# Changing a minibinder against a Cytophagales PH domain-containing protein

The target is a PH domain-containing protein from a Cytophagales bacterium.

Target sequence: MNSAIAVILHSLMSQLYTFILDFRGGTYTTQVTAPDMEASLSVWLDQLALEMGQIQDMGPMTVGEIKEQLITEKTHTPVALQGLSNVWYVYLSTRQGFSELHIVSTLTG

Starting binder sequence: SRLNGDVEFRWSLQRPKNGEVFVSVRLADDVDPARFDLDGFIRDIVREYGLENYEANPEVSGKQSMIRFEKIPNQ

Computed backbone of the complex, before any changes:
């Protein structure tokens, strides 16, 4: 009973996720909080839309393309990297080129 | 990539747990893409990382290439 309660409470806790985006030769890093990696994607995309003016050449069309690939159509899904703990990777295809995204959980340990 | 020794580029390799291998290439801004031997680069990666039993699926966008290596089922 105590173990099952602890697992449920842990699953409800928000965790810190670091997103490292490589876009058009630049690297842009931010952090969001979310209950798990999958949920962190929507939180990150909302923040990307707010911060896109700080990223050279990033605009609403590109943010929309990333959202479609990660959330709406799920044609590109972050995958865990072999040999690493708490690291996921996905590449994204936009009209402005390929972009690579690494996601790292910083509080699982 | 010794075949591309006079071409300035950077590359990376990622190994997802699903058994695929992703390799990315970005040519320097002043490099003419025609000077980059992508097929030679892929052959070098295959040899260096033991990917002979993988199918390479390259995608090219301007000065960028993404090569997804997928393991070929037993043949």
């Amino acid at each position: 009973m105590n173990s099952a309660i602890a697992v449920i409470l842990h699953s409800l806790m928000s965790q810190l996720y670091t997103f490292i985006l490589d876009f058009r030769g630049g690297t842009y890093t931010t952090q969001v909080t979310a209950p798990d990696m999958e949920a962190s994607l929507s939180v990150w995309l909302d923040q990307l839309a707010l911060e896109m003016g700080q990223i050279q050449d990033m605009g609403p069309m590109t943010v929309g393309e990333i959202k479609e690939q990660l959330i709406t159509e799920k044609t590109h899904t972050p995958v865990a990297l072999q040999g690493l703990s708490n690291v996921w990777y996905v590449y994204l295809s936009t009209r402005q080129g390929f972009s690579e995204l690494h996601i790292v959980s910083t509080l699982t340990g | 990539s010794r075949l591309n020794g006079d071409v300035e580029f950077r590359w990376s390799l990622q190994r997802p747990k699903n058994g695929e291998v992703f390799v990315s290439v970005r040519l320097a801004d002043d490099v003419d893409p025609a000077r980059f031997d992508l097929d030679g680069f892929i052959r070098d990666i295959v040899r260096e990382y033991g990917l002979e039993n993988y199918e390479a699926n390259p995608e090219v966008s301007g000065k960028q290439s993404m090569i997804r290596f997928e393991k070929i089922p037993n043949q």

All structures and binding outcomes here are computed predictions, not laboratory measurements.

## The target's tyrosines and their surroundings

Round 1. Is the binder's Phe22Met variant worth synthesizing for tighter binding?

Prediction: Probably not; modelled binding is about that of the baseline, the best design so far, which stays the starting sequence. On the binder's third strand, methionine lies against target Tyr89 and Tyr91 just as phenylalanine does, suggesting that this hydrophobic contact does not require a ring.

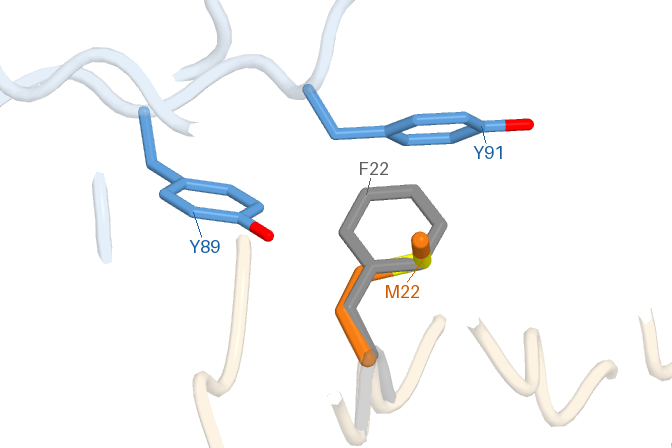
Phe22Met, with the old side chain in gray, the new one in orange, and target Tyr89 and Tyr91 in blue. Dashes in these pictures mark polar contacts in a single prediction; a bond that most other predictions lack is treated as absent in the text.

Round 2. Are Gln14Ala, Phe22Trp and Arg26Gln together beneficial, detrimental or neutral?

Prediction: Strongly detrimental, so the baseline stands. Binder Trp22 reaches target Val79 as well as both tyrosines. Binder Ala14 still touches target Tyr89 but lacks glutamine's hydrogen bond to His102, while Arg26Gln gives up contact with target Arg24 and Gly25. The bulkier ring or the missing contacts could be responsible.

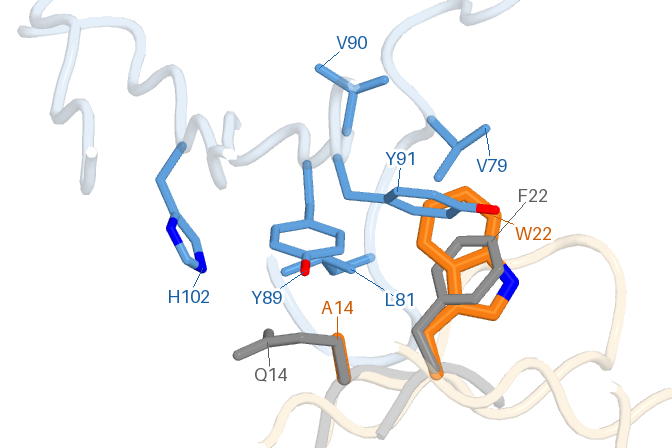
Phe22Trp and Gln14Ala near target Val79, Tyr89, Tyr91 and His102.

Round 3. Would Arg10Lys make the binder better or worse?

Prediction: Neither, and the change is dropped. Arg10, on the binder's second strand, only grazes target Gly25, and lysine finds no lasting partner. Exchanging one positive side chain for another at the rim seems to matter little.

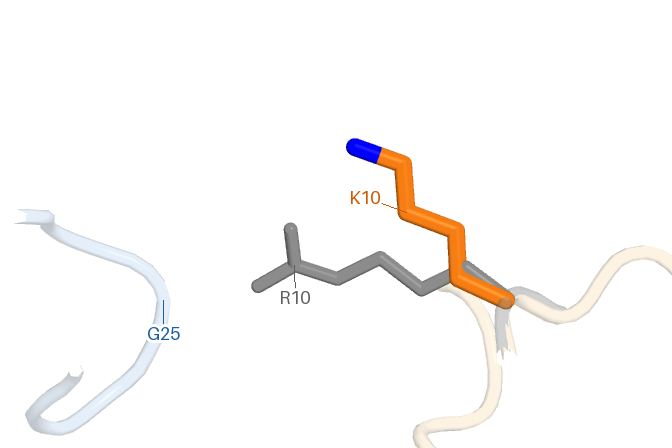
Arg10Lys with target Gly25.

Round 4. Does Gln14Met outperform the baseline?

Prediction: No, their computed binding is alike, and Gln14 stays. Methionine preserves this second-strand position's contact with target Tyr89 but loses the hydrogen bond to His102. That bond appears dispensable, at least with a hydrophobic side chain covering the tyrosine.

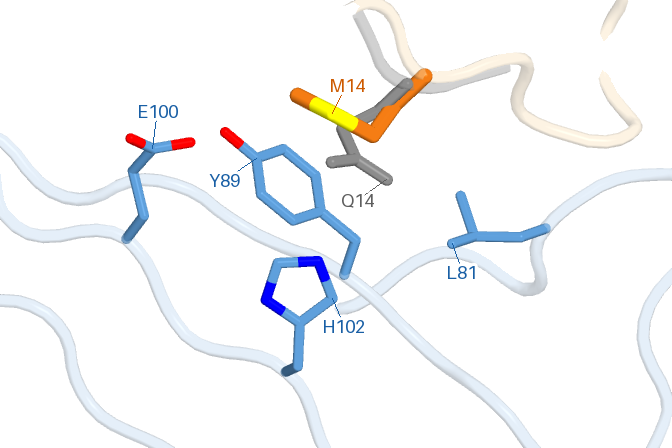
Gln14Met among target Leu81, Tyr89, Glu100 and His102.

## The target's Val79 to Gln82 loop and nearby strands

Round 5. Would you expect Arg15Ile, Lys17Leu and Glu59Phe to help the binder engage the target?

Prediction: No, they should hinder engagement, and none is kept. In the baseline, binder Arg15 and Lys17 form main-chain hydrogen bonds with target Gln82 and Ala80, respectively. The variant settles in a different position without those bonds, its Ile15 brushing target Glu100 and its Leu17 meeting target His102. Binder residue 59 leaves target Tyr91 and Phe98 for Val79. Losing the loop pairing may be costly, but no single change can be blamed.

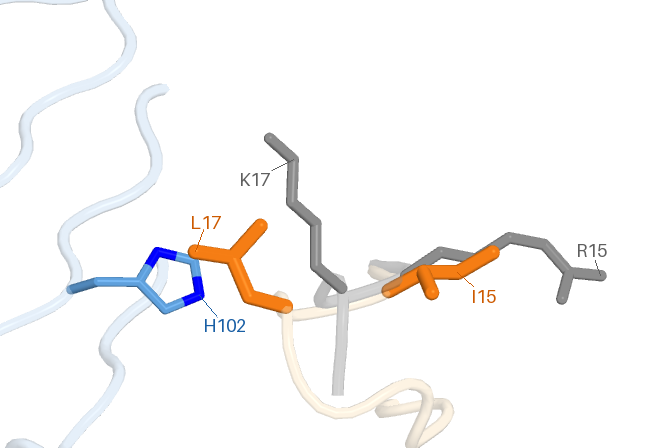
Lys17Leu and Arg15Ile with target His102, the old binder superimposed on the new pose.

Round 6. Would you expect Arg15Lys, Ser24Asp and Ser65Leu to destabilise the complex?

Prediction: Yes, it is likely destabilised, so the baseline holds. Binder Lys15 retains the backbone bond to target Gln82, and Ser65Leu loses only a faint touch on target Phe98. Ser24Asp, however, replaces a hydrogen bond to target Glu100 with a close approach of two negative charges, making repulsion a plausible cause. Binder Glu59 also loses its bond to target Tyr91, and binder Arg26 trades its usual contacts for a salt bridge with target Asp22.

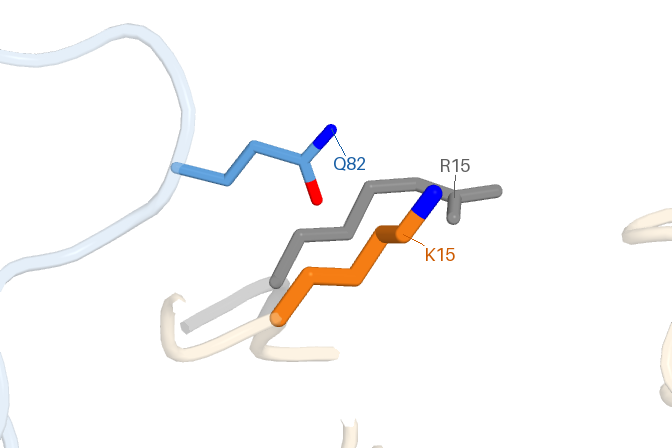
Arg15Lys beside target Gln82.

Round 7. Is Pro16Ala worth synthesizing for tighter binding?

Prediction: Yes, the modelled gain is large, and this becomes the baseline. Both residues rest against target Val79, and binder Gln14 actually loses its bond to target His102, so the contacts do not explain the gain. Proline restricts the backbone and lacks an amide hydrogen. A small, less constrained residue may let the binder's second strand sit more comfortably along the target loop.

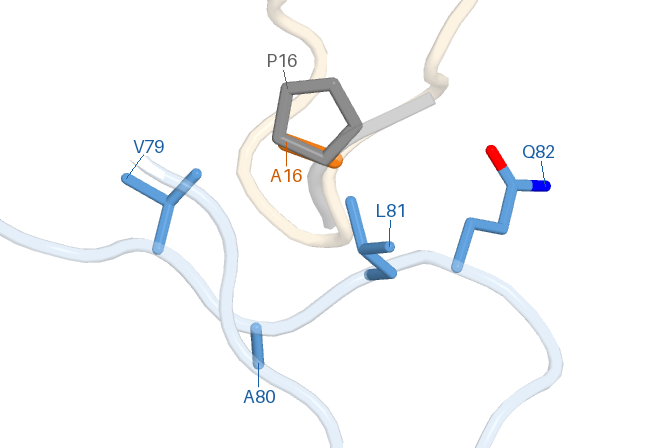
Pro16Ala alongside target Val79, Ala80, Leu81 and Gln82.

Round 8. Which label fits Ala16Val, Gln64Ala and Ser65Thr: beneficial, detrimental or neutral?

Prediction: Detrimental by a wide margin, and all are discarded. Binder Val16 touches target Tyr89 as well as Val79, possibly crowding the site. On the binder's fifth strand, Gln64Ala removes a hydrogen bond to the backbone of target Phe98 and most of the contact with that residue, while position 65 remains marginal. Binder Glu59 loses its bond to target Tyr91 too. These effects cannot be separated here.

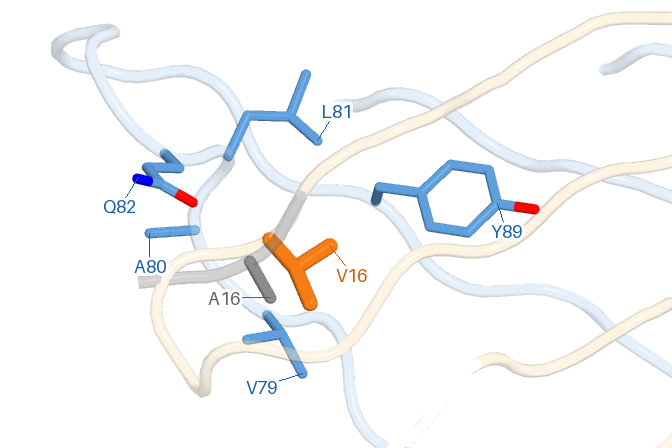
Ala16Val with the target's Val79 to Gln82 loop and Tyr89.

Round 9. Would Gln14Asn weaken or strengthen the binder's hold on the target?

Prediction: Neither, by computation, so the baseline keeps Gln14. The shorter amide stays against target Tyr89 and restores the hydrogen bond to His102, while binder Ser12 gains one to target Glu100. Such bonds may only repay the cost of taking polar groups out of water.

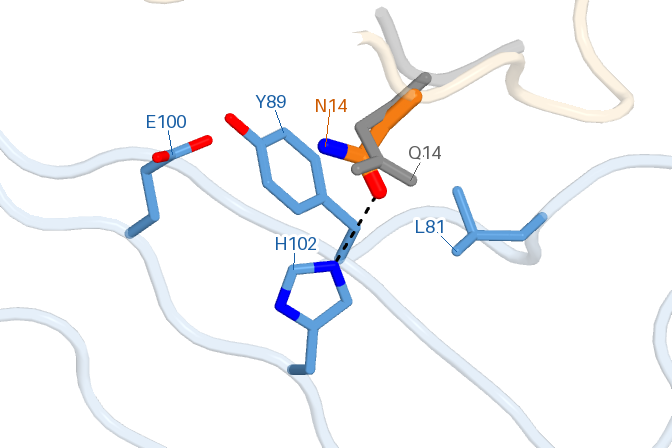
Gln14Asn among target Leu81, Tyr89, Glu100 and His102.

## Around target Phe98, and the edges of the interface

Round 10. Does the variant with Glu59Asp, Ser61Glu and Met66Val outperform the baseline?

Prediction: No, it is expected to bind far worse and is set aside. All three binder positions still touch target Phe98, and binder Asp59 keeps the hydrogen bond to target Tyr91. Binder Val66 also meets that tyrosine but no longer reaches target Glu100, while binder Gln14 regains its bond to target His102. These small differences hardly explain the drop. Shorter side chains may fit less snugly, or the added negative charge may be unfavorable.

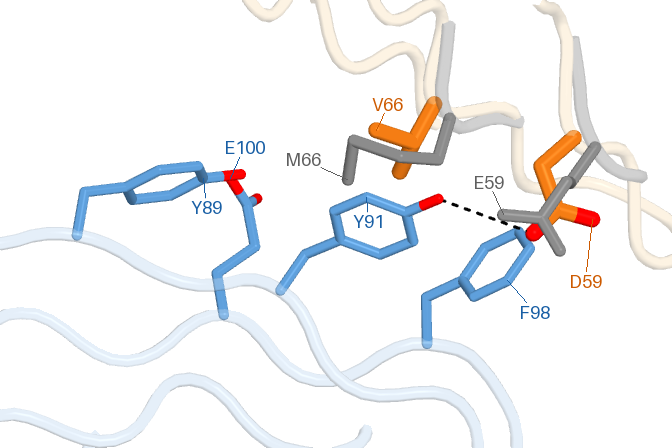
Met66Val and Glu59Asp with target Tyr89, Tyr91, Phe98 and Glu100.

Round 11. Should Val31Ala, Lys63His and Ser65Ala help engagement?

Prediction: No, modelled engagement seems unaffected, and the baseline remains. Binder positions 31 and 63 lie in loops with no persistent target contact before or after. Position 65 only skims target Phe98 as either serine or alanine, so there is probably little to gain or lose.

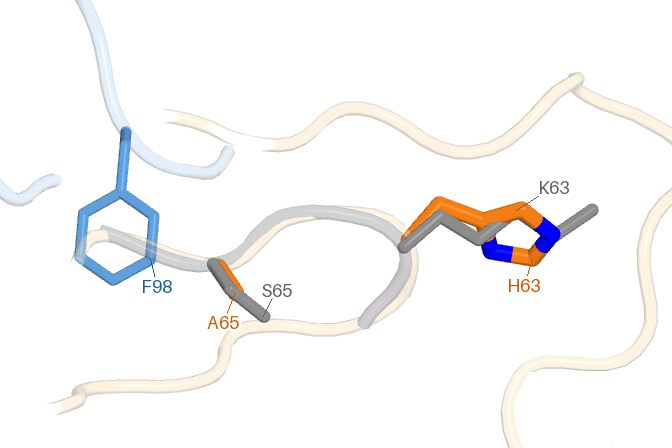
Ser65Ala and Lys63His with target Phe98.

Round 12. Would Gln14Asn, Ser61Lys and Arg68Val destabilise the complex?

Prediction: No, it is predicted to be stabilised, and all three enter the baseline. On the binder's fourth strand, Ser61 touches only target Phe98; the longer lysine also lies along Gly97 and Ser93 and hydrogen bonds to the latter. Binder Val68 brings a hydrophobic surface to target Tyr91, where arginine has no steady contact. Binder Asn14 and Ser12 make the bonds seen in round 9. Since Gln14Asn alone is neutral, the gain probably involves position 61, 68 or both.

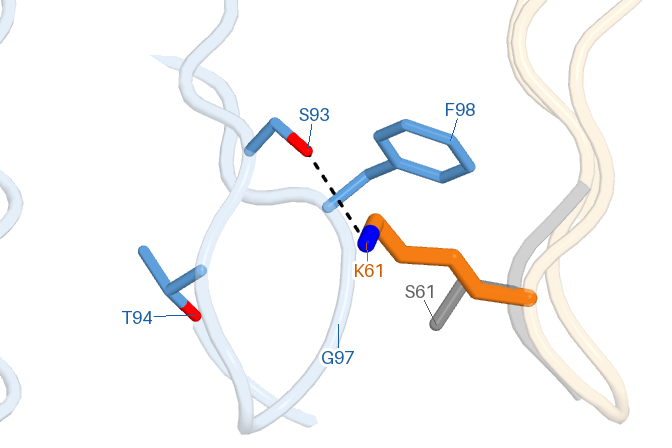
Ser61Lys with target Ser93, Thr94, Gly97 and Phe98.

Round 13. Is the variant with Trp11Tyr, Asn18Ser and Asn57Val worth synthesizing for tighter binding?

Prediction: Probably not; computed binding looks unchanged, and none is adopted. Binder positions 11 and 57 have no regular target partner either way, and Asn18Ser loses just a glancing contact with target Val79. Target Glu100 loses its hydrogen bond from binder Ser24, which still touches it, and its contact with binder Met66, suggesting that neither interaction is essential.

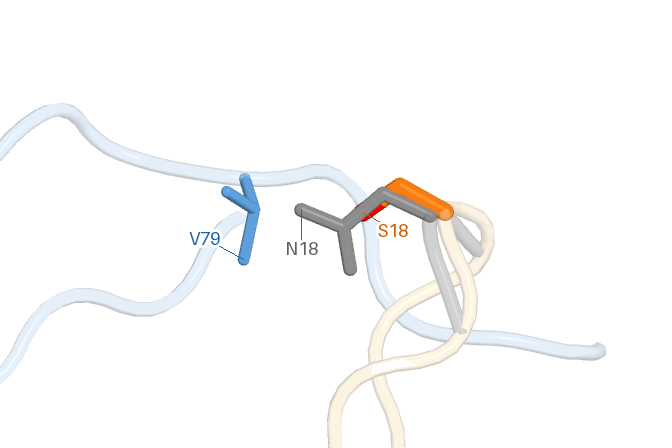
Asn18Ser with target Val79.

Round 14. Are Asn18Ser, Val60Ala and Gln64Pro beneficial, detrimental or neutral?

Prediction: Severely detrimental, leaving the baseline in place. Binder Pro64 still touches target Phe98 but loses glutamine's bond to its backbone and the contact with Gly97; proline may also distort the binder's strand. Binder Ala60, Ser24 and Arg26 now press against target Phe98 as binder Glu59 leaves it, and Arg26 again switches to target Asp22. Asn18Ser is tolerated in round 13, which points toward the other two changes.

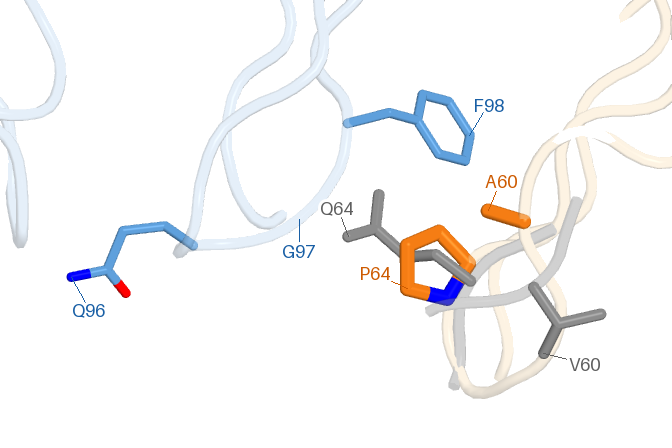
Gln64Pro and Val60Ala with target Gln96, Gly97 and Phe98.

## Across the target's loops and aromatic patch

Round 15. Would Lys17Glu, Asn18Ser and Phe22Tyr make the binder better or worse?

Prediction: Neither, so they are not carried forward. Binder Glu17 loses contact with target Leu81 but keeps the main-chain bond to Ala80, which may explain why reversing the charge is tolerated. Binder Tyr22 covers target Tyr89 and Tyr91 as phenylalanine does, and binder residue 18 still grazes target Val79.

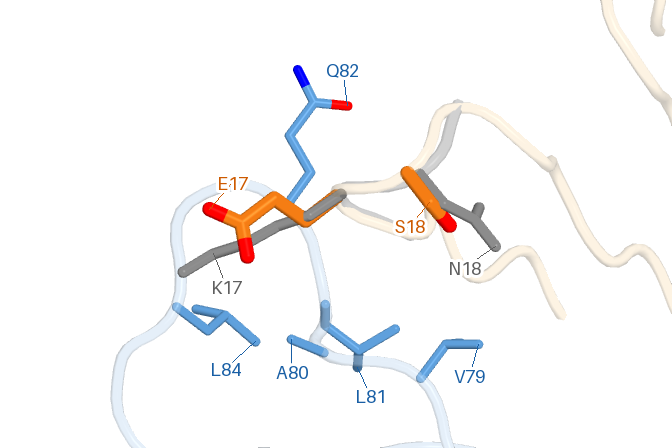
Lys17Glu and Asn18Ser with target Val79 to Gln82 and Leu84.

Round 16. Do Arg15Pro, Gln64Leu and Val68Ile together outperform the baseline?

Prediction: No, modelled binding falls far short, and the baseline is retained. Binder Pro15 keeps the backbone bond to target Gln82, and binder Ile68 stays on target Tyr91. Binder Leu64, with no side-chain amide, touches target Gly97 but neither bonds to nor rests on Phe98. Binder Lys61 also loses its packing against target Ser93. Losing Gln64 is again a suspect, though proline in the second strand could contribute.

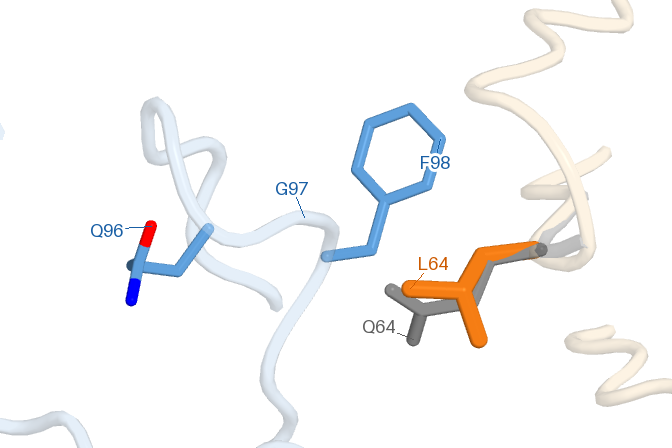
Gln64Leu with target Gln96, Gly97 and Phe98.

Round 17. Would you expect Lys17Ile, Phe22Val and Lys61Tyr to help engagement?

Prediction: No, they are expected to hinder it and are dropped. Binder Tyr61 stays on target Gly97 and Phe98 but exchanges Ser93 for contact with Gln96 and a bond to the Arg95 backbone. Binder Ile17 keeps its bond to target Ala80 while losing Leu81. Binder Val22 still meets both target tyrosines, though its smaller surface may cover them less well. Any of these could contribute.

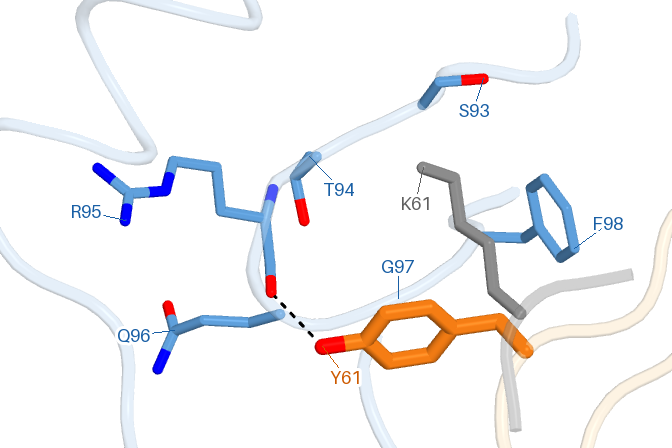
Lys61Tyr with the target segment from Ser93 to Phe98.

## What the whole interface asks of a binder

The best design overall comes from round 12. It carries Gln14Asn, Pro16Ala, Ser61Lys and Arg68Val, has a confidently modelled interface, and is predicted to bind far better than the start.

Final binder sequence: SRLNGDVEFRWSLNRAKNGEVFVSVRLADDVDPARFDLDGFIRDIVREYGLENYEANPEVKGKQSMIVFEKIPNQ

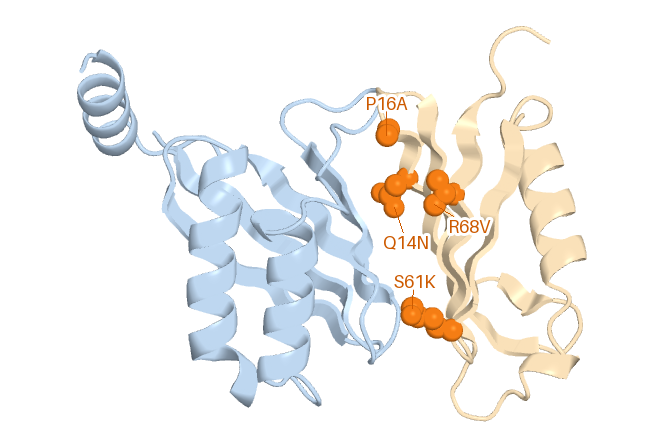
The final complex, with the target pale blue, the binder pale orange and side chains that differ from the start as orange spheres.

Along the target's Val79 to Gln82 loop, the predictions favor backbone pairing through binder positions 15 and 17, with alanine between them. Pro16Ala is the only change predicted to help on its own.

Over target Tyr89 and Tyr91, the predictions favor hydrophobic cover from the binder: phenylalanine, methionine or tyrosine at 22, alongside Met66 and Val68. Binder position 14 accepts glutamine, asparagine or methionine. Around target Phe98, they favor binder Glu59, a long hydrogen-bond donor such as lysine at 61 to reach target Ser93, and glutamine at 64 to bond with the target backbone. Every variant replacing Gln64 fares far worse, although each carries other changes.

More tentatively, because the evidence comes from combined changes, the predictions favor keeping binder Arg26 and a small, neutral polar residue at 24, and avoiding negative charge beside target Glu100 or new prolines in the contacting strands. Extra contacts alone do not reliably improve predicted binding.